Tuning a minibinder against a Bacillota VRR-NUC domain protein

The chemical problem at this site was to satisfy an exposed strand edge, with its unpaired backbone hydrogen-bonding groups, while also covering a neighbouring helix that mixes greasy and positively charged side chains. The target was a VRR-NUC domain protein from Bacillota, and the design was a 69-residue minibinder. All structures and outcomes here were computed rather than measured, so real binding may differ.

Target sequence: MKSIGYINIYYIYSIGGDTHHYHKKSGKRGISMRESDLEKFTRLYIKLHGGLALKFISPGCAGVPDRLVLMPGGKMCFMELKAPGRKPRPLQVRRIEQLRALGFKVYVVDGKEEIGGIINAL

Starting binder: MELIIKFTLKFEGDRITVFVRLSEGSLSQNYELDLSKEENPAHYSAIMEAESWEDLAERLVDLADEKLQ

Predicted structure:
Amino acid sequence: MKSIGYINIYYIYSIGGDTHHYHKKSGKRGISMRESDLEKFTRLYIKLHGGLALKFISPGCAGVPDRLVLMPGGKMCFMELKAPGRKPRPLQVRRIEQLRALGFKVYVVDGKEEIGGIINAL
Amino acid sequence: MELIIKFTLKFEGDRITVFVRLSEGSLSQNYELDLSKEENPAHYSAIMEAESWEDLAERLVDLADEKLQ
Repeated sequence: MKSIGYINIYYIYSIGGDTHHYHKKSGKRGISMRESDLEKFTRLYIKLHGGLALKFISPGCAGVPDRLVLMPGGKMCFMELKAPGRKPRPLQVRRIEQLRALGFKVYVVDGKEEIGGIINAL
Repeated sequence: MELIIKFTLKFEGDRITVFVRLSEGSLSQNYELDLSKEENPAHYSAIMEAESWEDLAERLVDLADEKLQ
């Protein structure tokens, strides 16, 4: 006797639209993108594709990108996640330019639809 | 493009096994998270205290996000 019961729940991120939730019997539910949904999508999507989206912190060095993205084959980029339509602040722009001048790829991302193309291009 | 996360919860006394399937089209990965009230009280409580299916789904996404790093 191993179990009392089972529950199946689906959670769906759709491109170009709202994030949706399902449970076994409820069908599709539409919800607007929440403040943290881009971050969760990014981490889980990259994990599915064999990578890691690590939080990047550099004490004493302001304006570094939010994420260090590591993909199979030794590929990597920096990623700055922004709410839709937002741009990096001036110090972040300076840091991004510095990293790019060193030869690193840095992406400013404000939509889930961008992530697939970015990791494929690494 | 759709990222689909399927959760299957198996309840056995004070233990919860969470089977997580991440998928996009034909690409998929499966994970198994074992929780108990004693060893994982915060995660256990988060699941047991969910007030709706939507709330539970969101709490499970948070759990997966944390545990699959």

In the starting model, the binder's first strand paired with the target backbone from G5 to I15. Its second and third strands met the target helix around L48, and its second helix reached from target I9 across to K40 and R43.

The first mutant was E2S, on the first strand, where the glutamate lay against target I12 and hydrogen-bonded to target S14. Predicted binding stayed where it was. Serine only grazed target I12, Y13 and S14, suggesting that the glutamate's contacts were worth little. The starting design remained the running best.

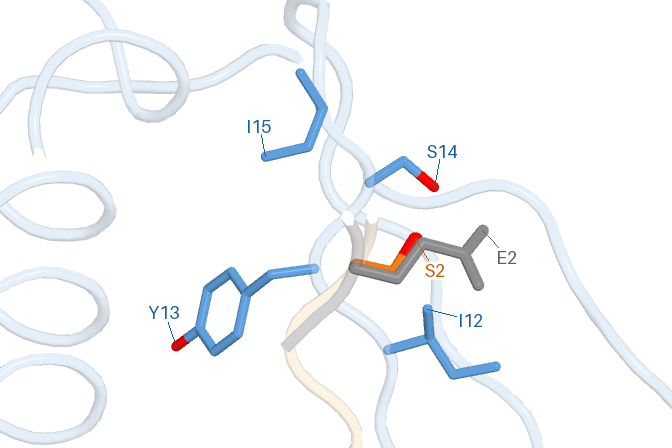
E2S beside target I12, Y13, S14 and I15, with the old side chain gray, the new one orange and target residues blue. Dashes in these pictures mark polar contacts in a single prediction; a bond that most other predictions lack is treated as absent in the text.

I5M changed an isoleucine that paired with the backbone of target Y11 and leaned on target Y13. The prediction classed it as affinity-reducing, and it was dropped. No reliable bound arrangement emerged. Possibly the flexible methionine supported the strand less well than a beta-branched residue.

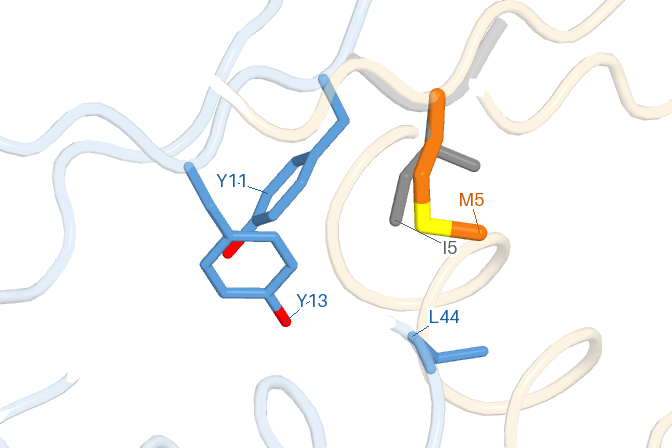
I5M with target Y11, Y13 and L44.

L3E/F7V altered two first-strand residues. Binder L3 paired with target Y13 and nestled among target Y13, F41, L44 and Y45, while binder F7 paired with target I9. This variant was predicted to bind far less tightly than the running best and could not be placed with confidence. A carboxylate in a hydrophobic cluster was a plausible cause, but neither substitution was tested alone.

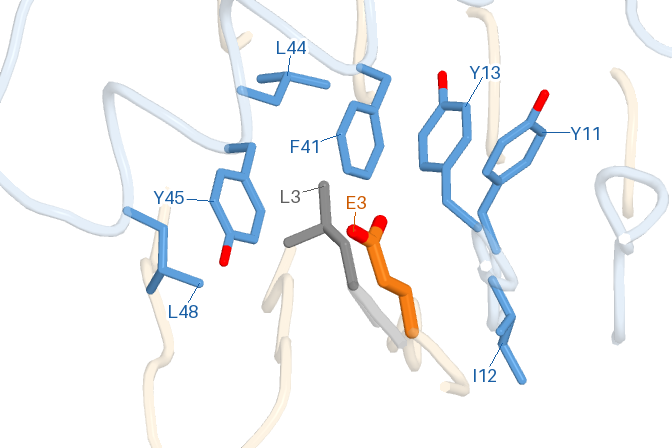
L3E laid onto the earlier design's pose, among target Y13, F41, L44 and Y45.

Q29R replaced a third-strand glutamine resting on target L48. When it came to modelled binding, little changed, and the substitution was set aside. Arginine kept that contact and added a hydrogen bond to the same residue's backbone, perhaps merely replacing one made by water.

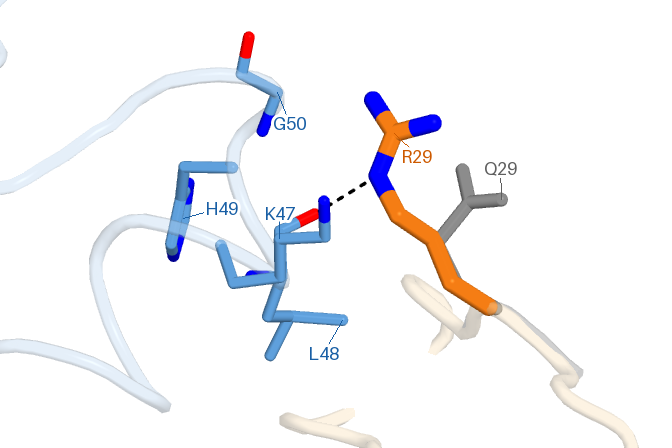
Q29R near target K47, L48, H49 and G50.

In K6Y/Y31R, the first-strand lysine had touched target N8 and Y10, and the third-strand tyrosine had lain along target K47. The pair was computed to be strongly affinity-reducing. Arginine may have been repelled by target K47, but with two substitutions and no trustworthy pose, the cause stayed open.

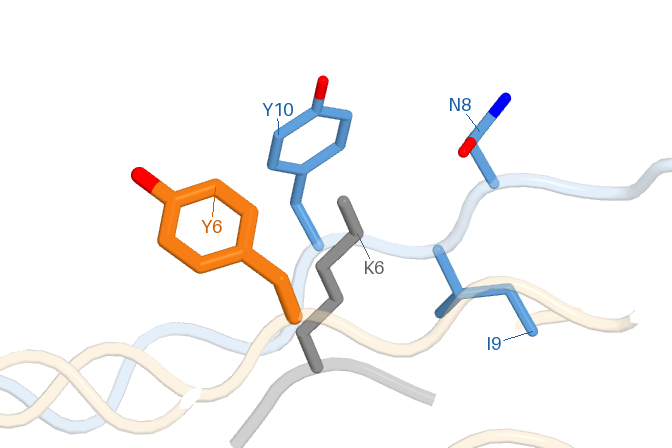
K6Y with target N8, I9 and Y10.

L22M swapped a second-strand leucine that touched target L48. It was expected to bind about as tightly as the running best and was not kept. Methionine spread over target L44, K47 and L48, while binder L3 lost its contact with target L44, so the packing was probably just redistributed.

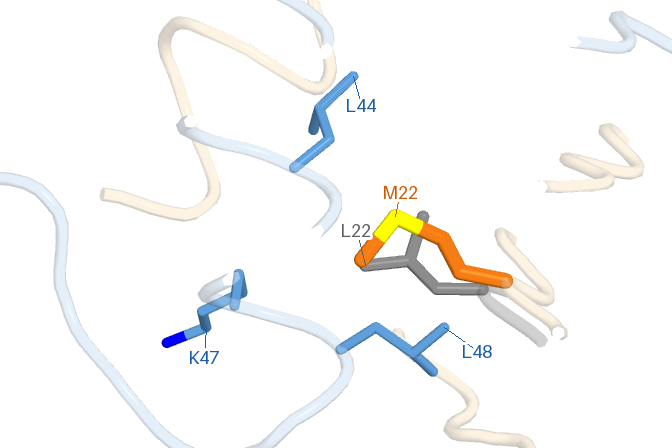
L22M against target L44, K47 and L48.

F11D/Q29R revisited the glutamine on target L48 and also replaced a first-strand phenylalanine that paired with target G5 and covered target I7. Here predicted binding got better, and the pair became the running best. Binder R29 hydrogen-bonded to the backbone of target K47 and L48, whereas D11 only skimmed target K2 through G5. Binder M1 and T8 gained contacts with target F41 and Y6, respectively. Since Q29R alone had been neutral, F11D apparently mattered in this setting, although its own contacts did not explain why.

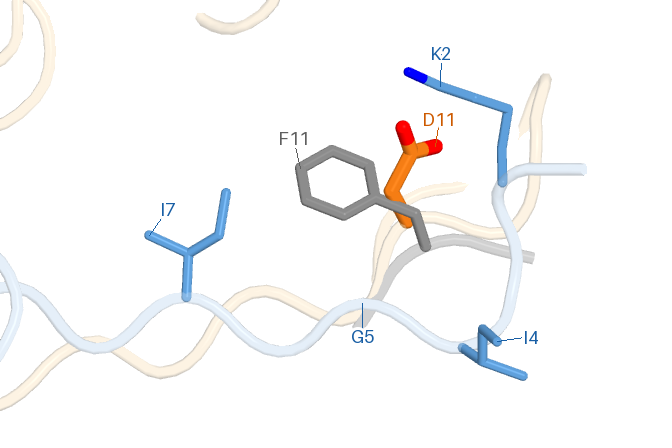
F11D near target K2, I4, G5 and I7.

E2S was then tried on the new background, where the glutamate rested against target I12 and S14. Its predicted class was affinity-neutral, so glutamate stayed. Serine again made only glancing contact, and some packing shifted elsewhere along the strand, consistent with a dispensable side chain.

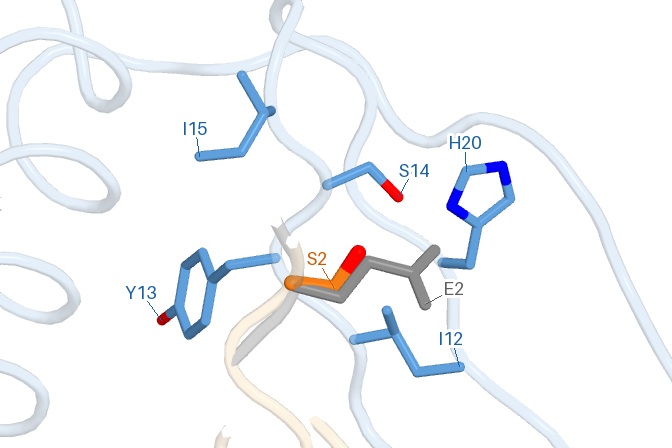
E2S with target I12 through I15 and H20.

L27K replaced a third-strand leucine lying over target L48 and H49. The variant was modelled as binding less tightly than the running best. Lysine reached the same two residues, while binder I5 gained a contact with target Y13 and binder F7 lost one with target I9. Presumably a charged chain made a poorer cover for target L48 than leucine did.

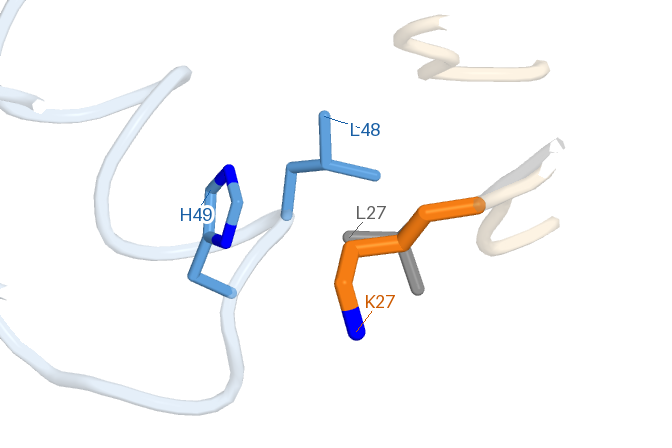
L27K over target L48 and H49.

A57L enlarged a second-helix alanine that touched target H21. As for binding, the prediction hardly moved, and alanine was retained. Leucine met target Y10, I12 and Y22 instead, apparently trading one patch for another of similar value.

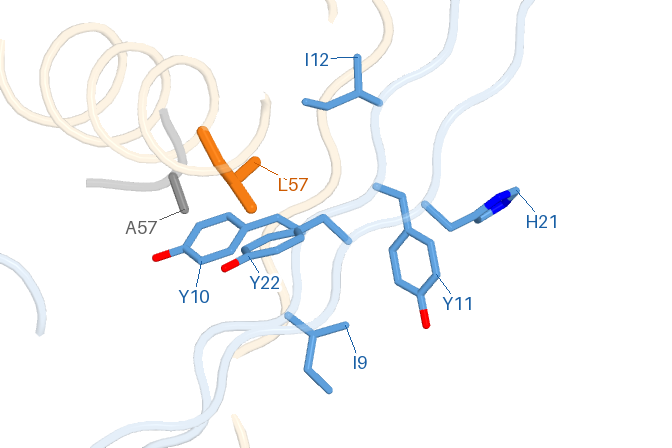
A57L among target Y10, I12, H21 and Y22.

T8L/R29W removed two sets of hydrogen bonds. The first-strand threonine had bonded to target N8 and touched target Y6, and the arginine had bonded to the backbone of target K47 and L48. The mutant was predicted to be sharply affinity-reducing, with no dependable pose. Lost polar partners or the bulk of tryptophan could have been responsible, and the two substitutions could not be separated.

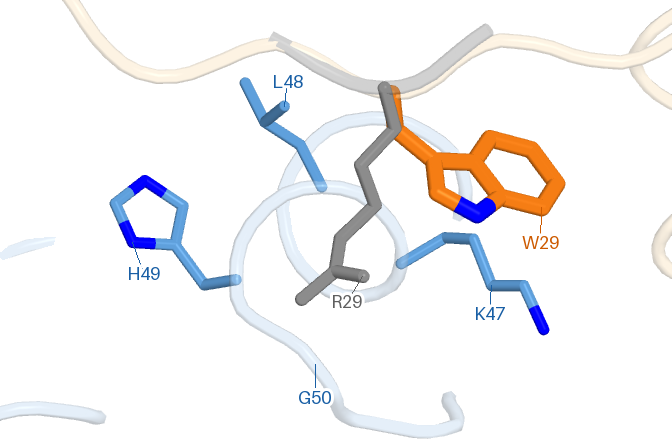
R29W beside target K47, L48, H49 and G50.

W53K replaced a second-helix tryptophan that sat on target I7, I9 and H23. This variant was predicted to bind more tightly and became the running best, now F11D/Q29R/W53K. Lysine touched target I9 and Y22. Elsewhere, binder I5 settled onto target Y13, and binder M48 formed a backbone hydrogen bond with target M1. Removing the bulky ring may have let the target's N-terminal stretch fit more closely.

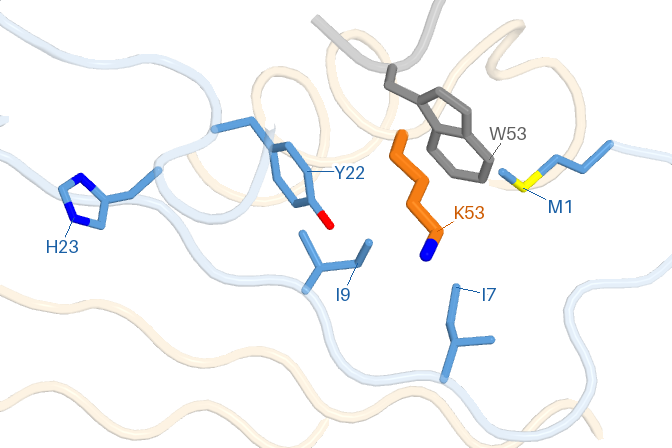
W53K with target M1, I7, I9, Y22 and H23.

M48K changed that first-helix methionine, which also contacted target K2 and I4. Computed binding stayed about level, and the substitution was not carried forward. Lysine held no lasting contact with the target, which suggested that the new backbone bond had not been the main source of the preceding gain.

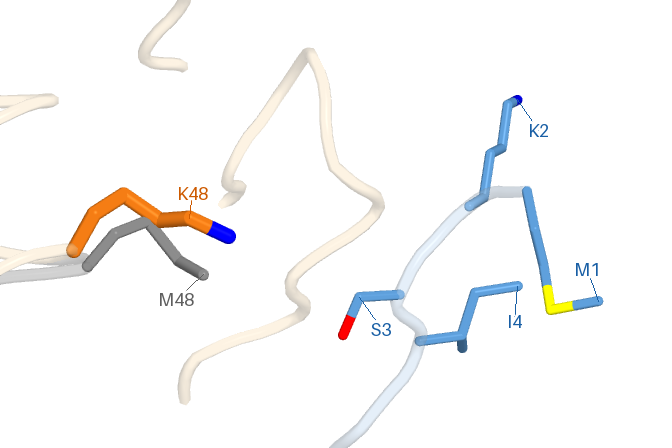
M48K near target M1, K2, S3 and I4.

E58R reversed the charge of a second-helix glutamate that touched target Y11 and hydrogen-bonded to target H21. It came out as affinity-neutral in the prediction, leaving the running best unchanged. Arginine found no stable partner, so the glutamate's contacts probably contributed little.

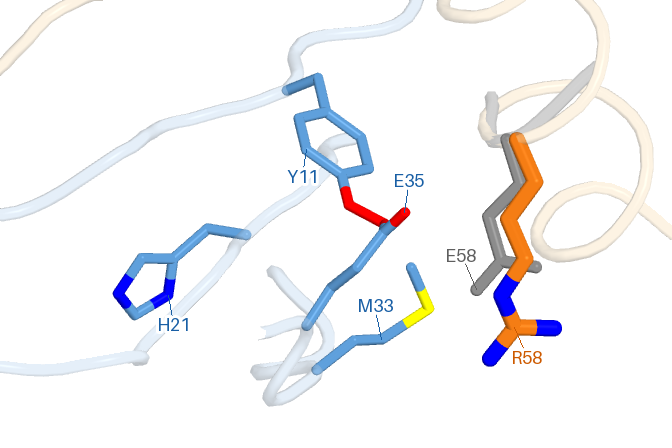
E58R with target Y11, H21, M33 and E35.

L56G/L68R replaced a second-helix leucine resting on target M1 and I9, and a leucine in the terminal loop whose backbone hydrogen-bonded to target K47. The variant was expected to bind much less tightly than the running best. Neither new residue held a contact, the binder shifted, and binder L9 lost its backbone pairing with target I7. Glycine could have both removed packing and loosened the helix, though L68R may have shared the blame.

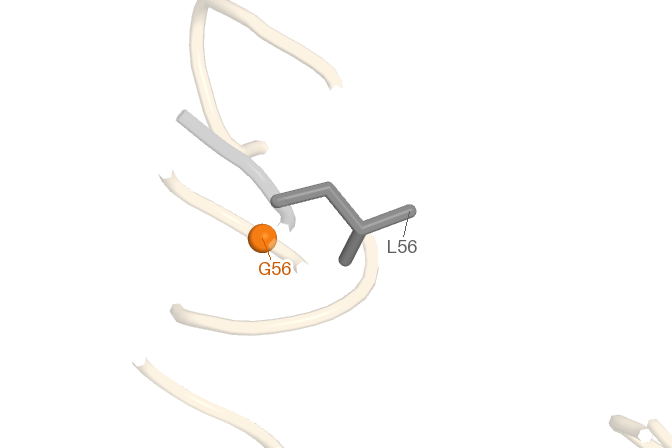
L56G, with the old binder laid onto the new pose and no target residue near enough to draw.

L22G/E58R combined the charge reversal beside target Y11 and H21 with removal of the leucine side chain lying on target K47 and L48. Predicted binding got far worse, and no convincing complex formed. Because E58R alone had been tolerated, L22G was the likelier cause. Leucine and methionine could both cover the target helix and support the binder's sheet, while glycine probably did neither.

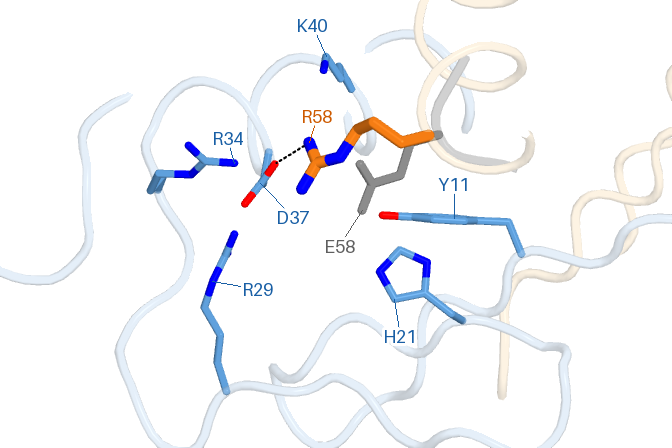
E58R with target Y11, H21, R29, R34, D37 and K40.

D11F restored the original phenylalanine. By then the aspartate touched target I4 and G5 and hydrogen-bonded to the backbone of both. The reversion was predicted to be affinity-enhancing and became the running best. Phenylalanine kept the pairing with target G5 and covered target I7 again. Since the opposite swap had been part of an earlier gain, the preference seemed to depend on context. Perhaps covering target I7 mattered more once binder W53 was gone.

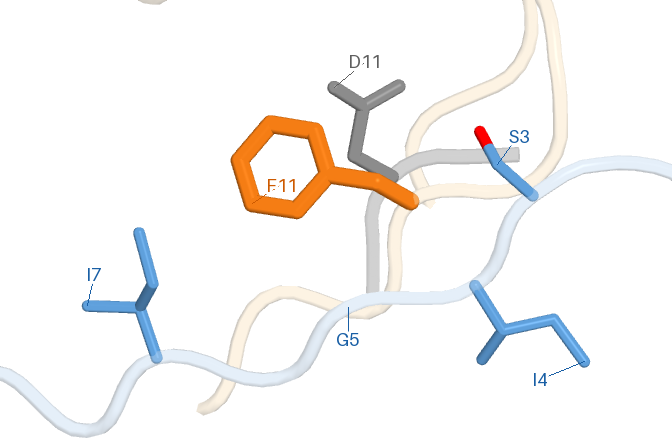
D11F beside target S3, I4, G5 and I7.

The overall best was therefore Q29R/W53K, with far better predicted binding than the start and a confidently modelled interface.

Final binder: MELIIKFTLKFEGDRITVFVRLSEGSLSRNYELDLSKEENPAHYSAIMEAESKEDLAERLVDLADEKLQ

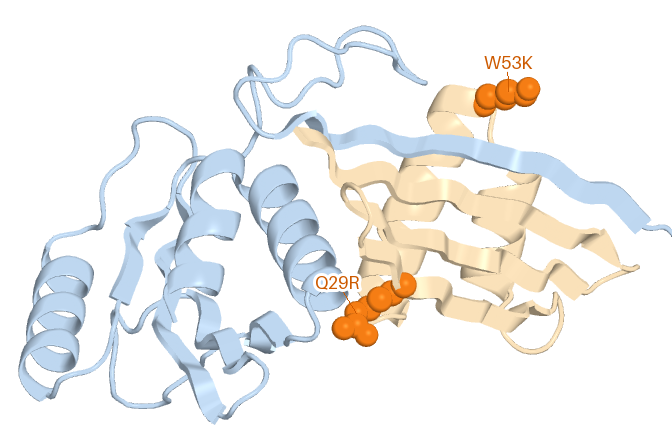
The whole final complex, with the target pale blue, the binder pale orange and the Q29R and W53K side chains as orange spheres.

What the predictions favored was, first, an intact binder strand pairing with target G5 through I15 by way of binder positions 1, 3, 5, 7, 9 and 11. The best version had leucine at 3 among the target's aromatics, beta-branched isoleucine at 5 and phenylalanine at 11. Around target L48, they favored hydrophobic side chains at binder 22 and 27, while arginine at 29 reached the target backbone without helping on its own. On the binder's second helix, lysine was preferred to tryptophan at 53, and L56 covered target I9. Binder D62 and D65 formed salt bridges with target K40 and R43, and binder E24 hydrogen-bonded to target Y45 and H49, though none of these three was varied.

Binder positions 2, 48, 57 and 58 tolerated the single substitutions tried. The predictions disfavored methionine at 5 and lysine at 27. Judging only from double mutants, they also warned against a charge at 3, glycine at 22 or 56, and the pairs K6Y/Y31R and T8L/R29W.